# Antibody Fv variants against a DUF7668 domain-containing protein

The target was a DUF7668 domain-containing protein from Burkholderia glumae.

Target sequence: MTNADIKSAVSEIVSLLAREDFDALDRRGTLAAGSKESLKNFVADYLRGARRLSMPPPSTYDELDVYETPEPQRRRVDFDLWVDGERSDLTAQIYVEEAPSGTVSALLYDIRVL

Starting Fv, numbered sequentially along each chain: VH: QVQLVQSGAEVKKPGASVKVSCKASGYTFTYYAINWMRQAPGQGLEWMGWIYPYLDLTTYADKFQGRVTFTLDTSISTAYMELSRLRSDDTAVYYCARSSEEVSFGAGAYWGQGTLVTVSS VL: DVVMTQSPLSLPVTLGQPASISCRSSQSLSIRERFNLLHWYLQKPGQSPQLLIYLASKRASGVPDRFSGSGSGTDFTLKISRVEAEDVGVYYCMQTYSRPFTFGQGTKLEIK

Folding the sequences together gives this model.
């Protein structure tokens, strides 16, 4: 699994988060089962109505926080989300996984204040 | 409205290169991948690769690796596909297509009108 | 490479009758048993392809509900409940599970 594969897979999730489109995240199979409403509510509570998630600068992807997992085909990425154009402590926890076919996919596991 | 408008038809000789443009409008150009496909006359569709302006990432299908180059001019919201060392079996209609929010990078949701490239001696 | 095999390759249909097109992949296209990276396109005569169905079963915006997709893993089906004259063209399945992304050979739907 290449760095470019990790970047593109993470960017798909983060871009949908930047649009606050939890329905699209769910429809694409990128949310943990049953988590859409809890994630949506957590983000809404953090934003307090007036603030919006926004696209991170592209340079954010040059130094991703990528962690090994016990499964060699899977990595964990902790990605700080951006709010009104500024980096926040609202962090997306994303698993990136390579299938036997070589396909790379990502799963948004959780969003936390870290 | 999302629109992708491609450059006009071209006639080339074997061994030459061709550069097809794809001008995008109606959306933030850098946020979505552009795919390139081709279709030989009377034949099916073939995926050539994609370029993602936001991260400057590029993927080519192995078949075209070394002969195809995708480039961008973000100041005019335009993607380019250049295919070198043309052969007669490169005669095809070439399409650009933008990804969508609902489908991964490799699946085009909005397509250009196509550009016929004819390679003949 | 993932091979996508469509059947039939030619599909003459009487107006108002149902139509069904099969697409089989050489390997599973499923992620997490929930989603299949298989899409359907229609190319009408003289036009660019247009997205009909994404993720095996979801209709793209503006696509009539007489079109439906189903299947999972390696076997997928596109159905048209009642064929209309505007449905004429070539139908392609496409997988975006594994690079290079590949299309089926196409199914030409014609009114007989």
């Amino acid at each position: 699994m290449t760095n470019a594969d990790i970047k593109s897979a993470v960017s798909e999730i983060v871009s949908l988060l930047a649009r606050e489109d939890f329905d699209a995240l769910d429809r694409r199979g990128t949310l943990a089962a049953g988590s859409k409403e809890s994630l949506k509510n957590f983000v809404a509570d953090y934003l307090r109505g007036a603030r919006r998630l926004s696209m991170p600068p592209p340079s954010t992807y040059d130094e991703l926080d990528v962690y090994e997992t016990p499964e060699p085909q899977r990595r964990r990425v902790d990605f700080d989300l951006w709010v009104d154009g500024e980096r926040s402590d609202l962090t997306a926890q994303i698993y990136v996984e390579e299938a036997p076919s070589g396909t790379v996919s990502a799963l948004l596991y959780d969003i936390r204040v870290l | 409205q999302v629109q992708l408008v491609q450059s006009g038809a071209e006639v080339k000789k074997p061994g030459a290169s061709v550069k097809v443009s794809c001008k995008a409008s109606g959306y933030t150009f850098t946020y979505y991948a552009i795919n390139w496909m081709r279709q030989a006359p009377g034949q099916g569709l073939e995926w050539m690769g994609w370029i993602y302006p936001y991260l400057d990432l590029t993927t080519y299908a192995d078949k075209f690796q070394g002969r195809v180059t995708f480039t961008l001019d973000t100041s005019i919201s335009t993607a380019y596909m250049e295919l070198s060392r043309l052969r007669s079996d490169d005669t095809a209609v070439y399409y650009c297509a933008r990804s969508s929010e609902e489908v991964s990078f490799g699946a085009g949701a909005y397509w250009g009108q196509g550009t016929l490239v004819t390679v003949s001696s | 490479d993932v091979v996508m095999t469509q059947s039939p390759l030619s599909l003459p249909v009487t107006l108002g009758q149902p139509a069904s097109i099969s697409c089989r992949s050489s390997q599973s296209l499923s992620i997490r048993e929930r989603f299949n990276l298989l899409h359907w396109y229609l190319q009408k005569p003289g036009q660019s392809p247009q997205l009909l169905i994404y993720l095996a079963s979801k209709r793209a915006s503006g696509v009539p509900d007489r079109f439906s997709g189903s299947g999972s893993g390696t076997d997928f089906t596109l159905k048209i409940s009642r064929v209309e004259a505007e449905d004429v063209g070539v139908y392609y399945c496409m997988q975006t599970y594994s690079r290079p992304f590949t299309f089926g050979q196409g199914t030409k739907l014609e009114i007989k």

All structures and changes in binding were computed from models of the interface, and none was measured.

1. The model suggested that heavy S104G and light I31L together left affinity for the target higher than before. In CDR-L1, light Ile31 had made no stable contact, whereas leucine, which branches farther from the backbone, rested against target Ser105. Heavy position 104, in CDR-H3, only grazed target Glu12 and Arg28 as either serine or glycine. Elsewhere, heavy Glu101 gained a salt bridge to target Arg19, and light Tyr54 a hydrogen bond to target Arg27. Glycine may have let the loop settle differently, but this step alone could not divide the credit. Both edits entered the running best.

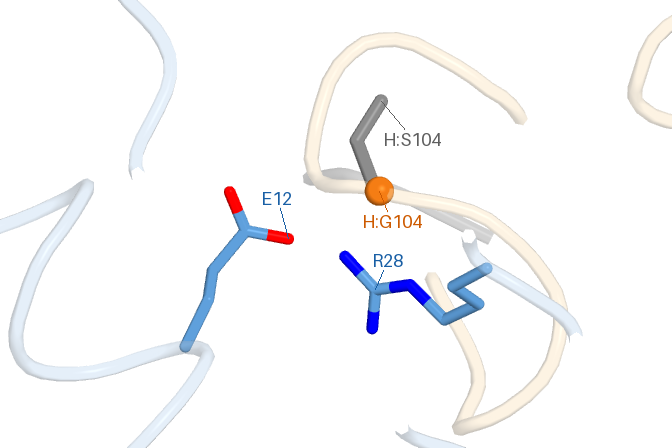
Heavy S104G beside target Glu12 and Arg28, with the old side chain gray, the new one orange and target residues blue, as in all close-ups. Each close-up shows one of several predicted models, with close polar atoms joined by dashes; the text counts only contacts that most of the models share.

2. When heavy Y52W and light L55H were introduced into the running best, predicted binding declined sharply. Heavy Tyr52 had lain against target Ser11 and hydrogen-bonded to it, while light Leu55 had leaned on target Arg28. The variant could not be placed reliably, so its contacts were unknown. Tryptophan is bulkier than tyrosine and lacks its hydroxyl, and a polar histidine may suit the aliphatic stem of an arginine less well than leucine does. Either edit could have been responsible, and neither was kept.

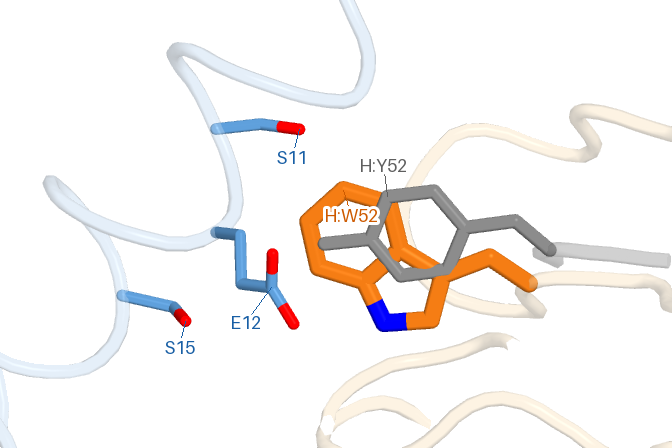
Heavy Y52W with target Ser11, Glu12 and Ser15.

3. Introduced into the running best, heavy G104S was a setback for modelled binding. It restored the starting serine while retaining light Leu31, and so isolated the contribution of the glycine. Both residues merely brushed target Glu12 and Arg28, but the hydrogen bond between light Tyr54 and target Arg27 disappeared with serine. The benefit of glycine was therefore probably indirect, arising from its small size or backbone freedom. Heavy Gly104 was retained.

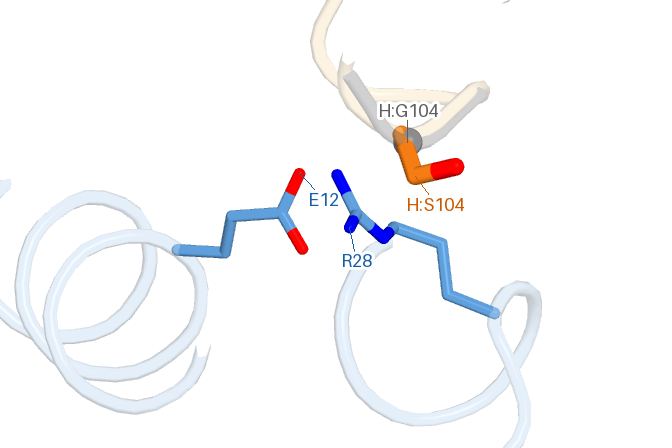
Heavy G104S with target Glu12 and Arg28.

4. Heavy Y54M greatly weakened predicted binding. In CDR-H2, heavy Tyr54 had covered a largely nonpolar patch formed by target Met55, Pro58 and Tyr61, and had hydrogen-bonded to the backbone of target Pro56. No dependable complex emerged for the variant. Methionine is hydrophobic but offers neither a flat ring nor a hydroxyl, which suggested that nonpolar character alone was insufficient here. The edit was discarded.

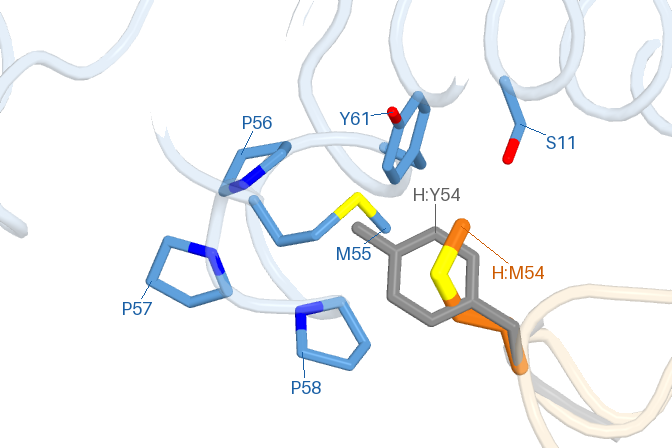
Heavy Y54M with target Ser11, Met55, Pro56, Pro57, Pro58 and Tyr61.

5. The binder was altered by heavy F105P, and its computed grip on the target was thereby loosened considerably. Heavy Phe105 had lain against target Ser8 and Glu12, one turn apart on a helix. The model gave no trustworthy placement for the proline variant. Proline lacks the reach of the phenyl ring and constrains the backbone, so it may have both uncovered the helix and distorted CDR-H3. The running best kept its phenylalanine.

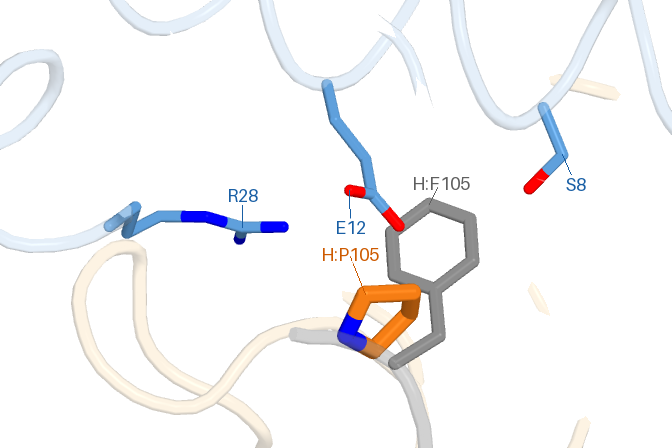
Heavy F105P with target Ser8, Glu12 and Arg28.

6. With heavy Y31V, the binder was expected to bind less tightly. Heavy Tyr31, in CDR-H1, had rested on target Met55, part of the patch also engaged by heavy Tyr54. Valine made no persistent contact with the target, presumably because it was too short to reach the methionine. The penalty was clear, though smaller than that for replacing heavy Tyr54, and the edit was not carried forward.

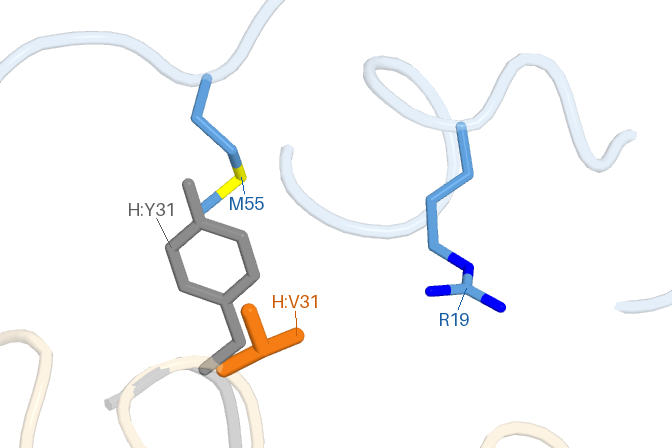
Heavy Y31V with target Arg19 and Met55.

7. The model suggested that heavy V103E left affinity far lower than before. Heavy Val103 had made only glancing contact with target Arg28 in the running best, and the variant had no reliable bound arrangement, so the contacts did not explain the loss. Valine may have supported the shape of CDR-H3, or another negative charge directly after heavy Glu101 and Glu102 may have been poorly tolerated. Valine was retained.

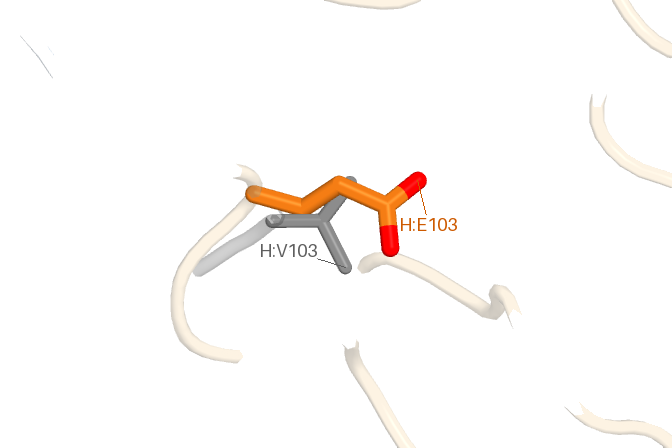
Heavy V103E, with no target residue near enough to be drawn.

8. When heavy Y31A and heavy G104R were introduced into the running best, modelled binding declined steeply. The position of the variant on the target was uncertain. Alanine removed the ring that had met target Met55, a loss already unfavorable in step 6. Arginine put a long, positive side chain where glycine had sat close to target Glu12 and Arg28. Crowding or repulsion may have outweighed any attraction to the glutamate, although the effects of the two edits could not be separated. Both were dropped.

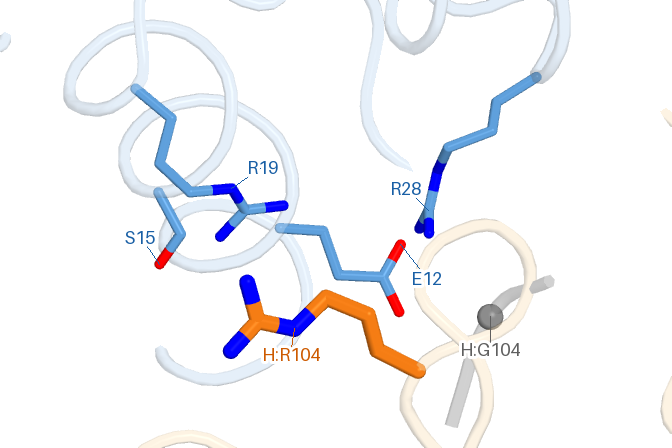
Heavy G104R with target Glu12, Ser15, Arg19 and Arg28.

9. Introduced together, heavy L55D and heavy F105I were a major setback for predicted binding. Heavy Leu55 had nestled against target Lys7, Pro58 and Tyr61, and heavy Phe105 against target Ser8 and Glu12. The new pose was too uncertain for contacts to be assigned. Aspartate would be costly to bury against proline and tyrosine rings, even with a lysine nearby, and isoleucine cannot reproduce the broad face of phenylalanine. Either or both could have caused the loss, and the running best was unchanged.

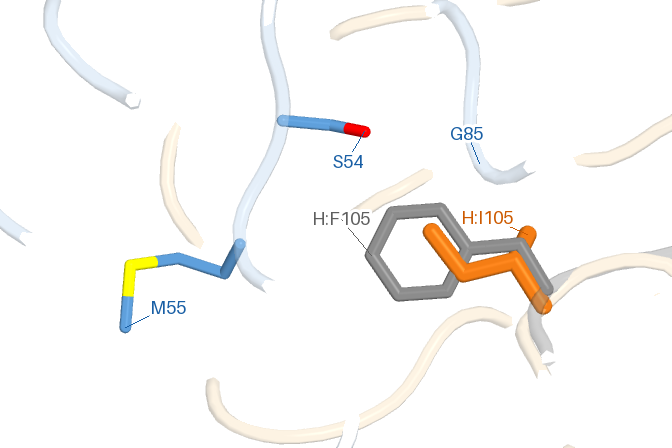
Heavy F105I, with the old binder superimposed on the new pose and target Ser54, Met55 and Gly85 drawn.

10. Light R32F improved computed binding. Light Arg32 had hydrogen-bonded to target Ser105 and the backbone of target Gly29, and had touched target Leu107. Phenylalanine instead spread across the target's strands, meeting Arg74, Tyr95, Val96, Glu97, Ser105, Ala106 and Leu107, while its backbone hydrogen-bonded to target Glu97. Light Leu31 gained contact with target Glu97 and Ala99, and light Arg34 bonded to the backbone of target Gly29. Burial of the ring on this partly nonpolar surface apparently outweighed the loss of the light Tyr54 bond to target Arg27 and of the light Leu55 contact with target Arg28. The edit joined the running best.

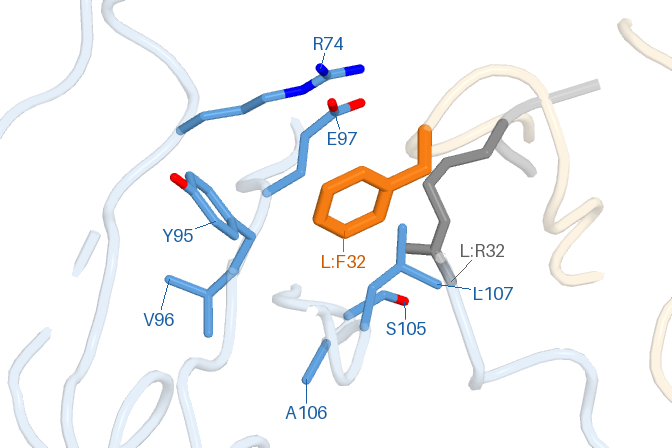
Light R32F with target Arg74, Tyr95, Val96, Glu97, Ser105, Ala106 and Leu107.

11. The binder was altered by heavy Y31V and light F35L, and its predicted grip stayed about as it was. Heavy Val31 again failed to reach target Met55. Light Phe35 had touched target Gly29, Thr30 and Leu107, of which leucine kept only Gly29. Light Leu55 regained target Arg28, but light Phe32 lost target Arg74, light Arg34 lost target Leu107, and light Lys58 lost its hydrogen bond to the backbone of target Arg27. Because heavy Y31V alone had been unfavorable, light F35L may have compensated for it, although step 6 had used a different background. Neither edit was adopted.

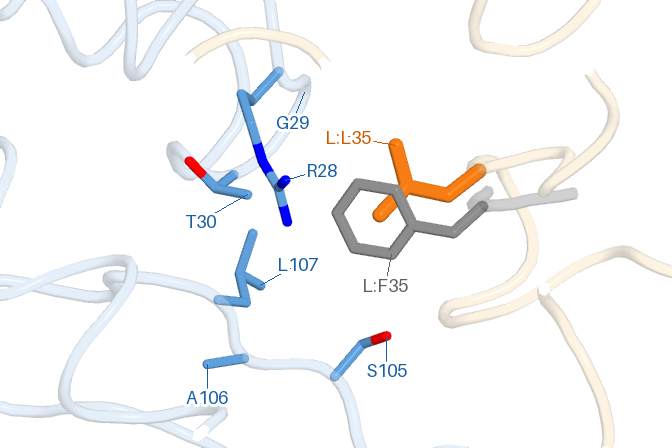
Light F35L with target Arg28, Gly29, Thr30, Ser105, Ala106 and Leu107.

12. With light F35I, the binder was expected to bind more tightly. Like leucine, isoleucine kept the contact with target Gly29 and gave up target Thr30 and Leu107. Light Leu55 returned to target Arg28, and light Arg99 in CDR-L3 gained hydrogen bonds to the backbone of target Gly102 and, through its own backbone, to target Thr103. Contacts were lost between light Leu31 and target Ala99, light Arg34 and target Leu107, and light Lys58 and the backbone of target Arg27. A smaller side chain may have let the light chain seat more favorably as a whole, a reading consistent with step 11. The edit was carried forward.

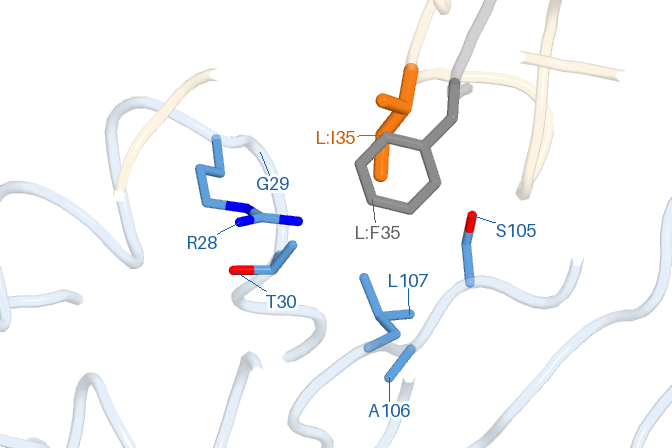
Light F35I with target Arg28, Gly29, Thr30, Ser105, Ala106 and Leu107.

13. The model suggested that heavy Y54P left affinity much lower than before. Proline only skimmed target Ser11 and Pro58, forfeiting the tyrosine's close fit against target Met55, Pro58 and Tyr61 and its bond to the backbone of target Pro56. Heavy Tyr31 shifted from target Met55 to Arg19, heavy Tyr52 picked up target Ser8, and light Tyr97 lost its backbone hydrogen bond to target Thr103. Together with step 4, this implied that the patch favored the ring and hydroxyl of tyrosine. The edit was rejected.

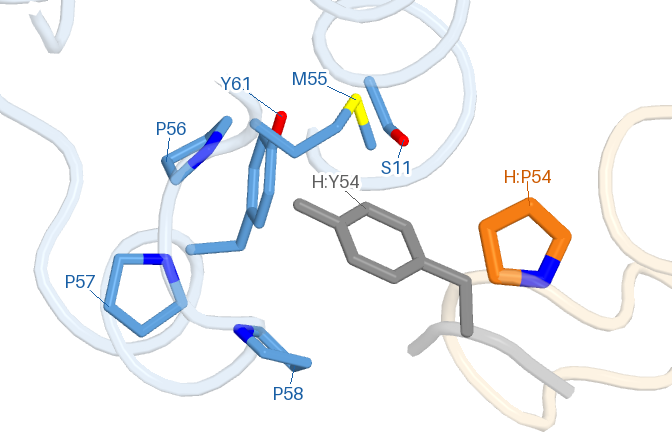
Heavy Y54P with target Ser11, Met55, Pro56, Pro57, Pro58 and Tyr61.

14. When heavy L55K was introduced into the running best, predicted binding fell markedly. Leucine had fitted against target Lys7, Pro58 and Tyr61, whereas lysine found no lasting contact and the Fv adopted a different pose. Repulsion from target Lys7 was possible, but the oppositely charged aspartate had also been part of a large loss in step 9. The simpler inference was that this site favored an uncharged, hydrophobic residue. Leucine was kept.

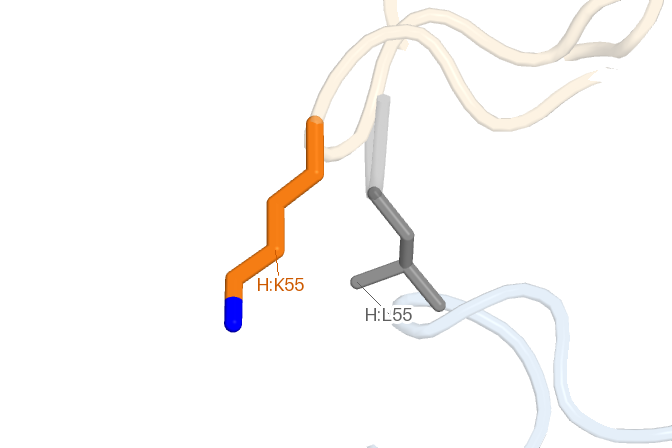
Heavy L55K, with the old binder superimposed on the new pose and no target residue near enough to be drawn.

15. Introduced into the running best, light L31G was a severe setback for modelled binding. Light Leu31 had rested against target Glu97, and the glycine variant could not be positioned with confidence. That contact alone seemed unlikely to explain the loss, since the starting isoleucine had made no stable contact at all. Glycine may instead have loosened CDR-L1 and disturbed the presentation of the adjacent light Phe32. The edit was not kept.

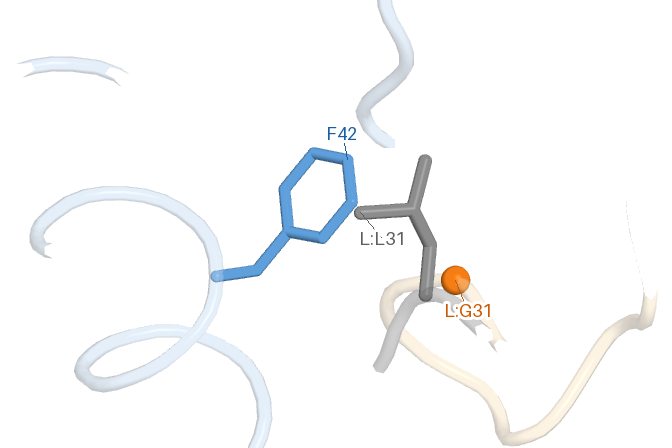
Light L31G, with the old binder superimposed on the new pose and target Phe42 drawn.

The highest-ranked variant overall was that of step 12, which carried heavy S104G with light I31L, R32F and F35I. It was predicted to bind far better than the starting Fv, and its interface was modelled with confidence.

Final Fv: VH: QVQLVQSGAEVKKPGASVKVSCKASGYTFTYYAINWMRQAPGQGLEWMGWIYPYLDLTTYADKFQGRVTFTLDTSISTAYMELSRLRSDDTAVYYCARSSEEVGFGAGAYWGQGTLVTVSS VL: DVVMTQSPLSLPVTLGQPASISCRSSQSLSLFERINLLHWYLQKPGQSPQLLIYLASKRASGVPDRFSGSGSGTDFTLKISRVEAEDVGVYYCMQTYSRPFTFGQGTKLEIK

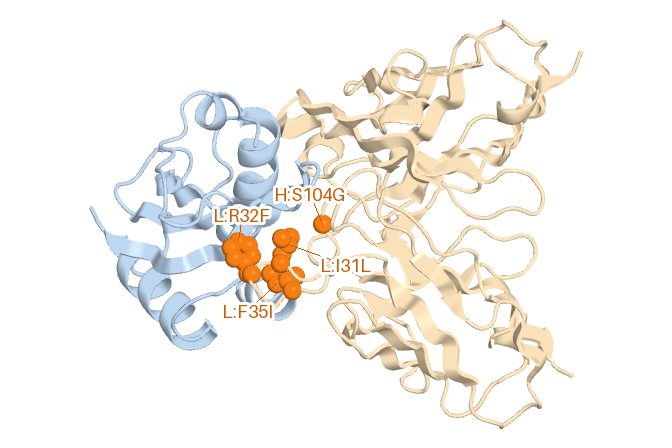
The whole final complex, with the target pale blue, the binder pale orange and side chains that differ from the start shown as orange spheres.

On the heavy chain, the predictions favored tyrosines at positions 31 and 54 and a hydrophobic leucine at 55, together covering the patch around target Met55, Pro58 and Tyr61. They also favored heavy Phe105 against the target helix bearing Ser8 and Glu12, preceded by valine at 103 and a small, flexible glycine at 104. Heavy Tyr52 and light Leu55 appeared worth preserving, although they were edited only together. On the light chain, the preferred arrangement was an aromatic ring at 32 against the target's strands, leucine at 31 and a compact aliphatic residue at 35. Salt bridges from heavy Glu102 to target Arg27 and from light Arg99 to target Asp5 were present but untested. The predictions argued against charge at heavy 55 or 103, a side chain at heavy 104, loss of the rings at heavy 31, 54 or 105, and glycine at light 31.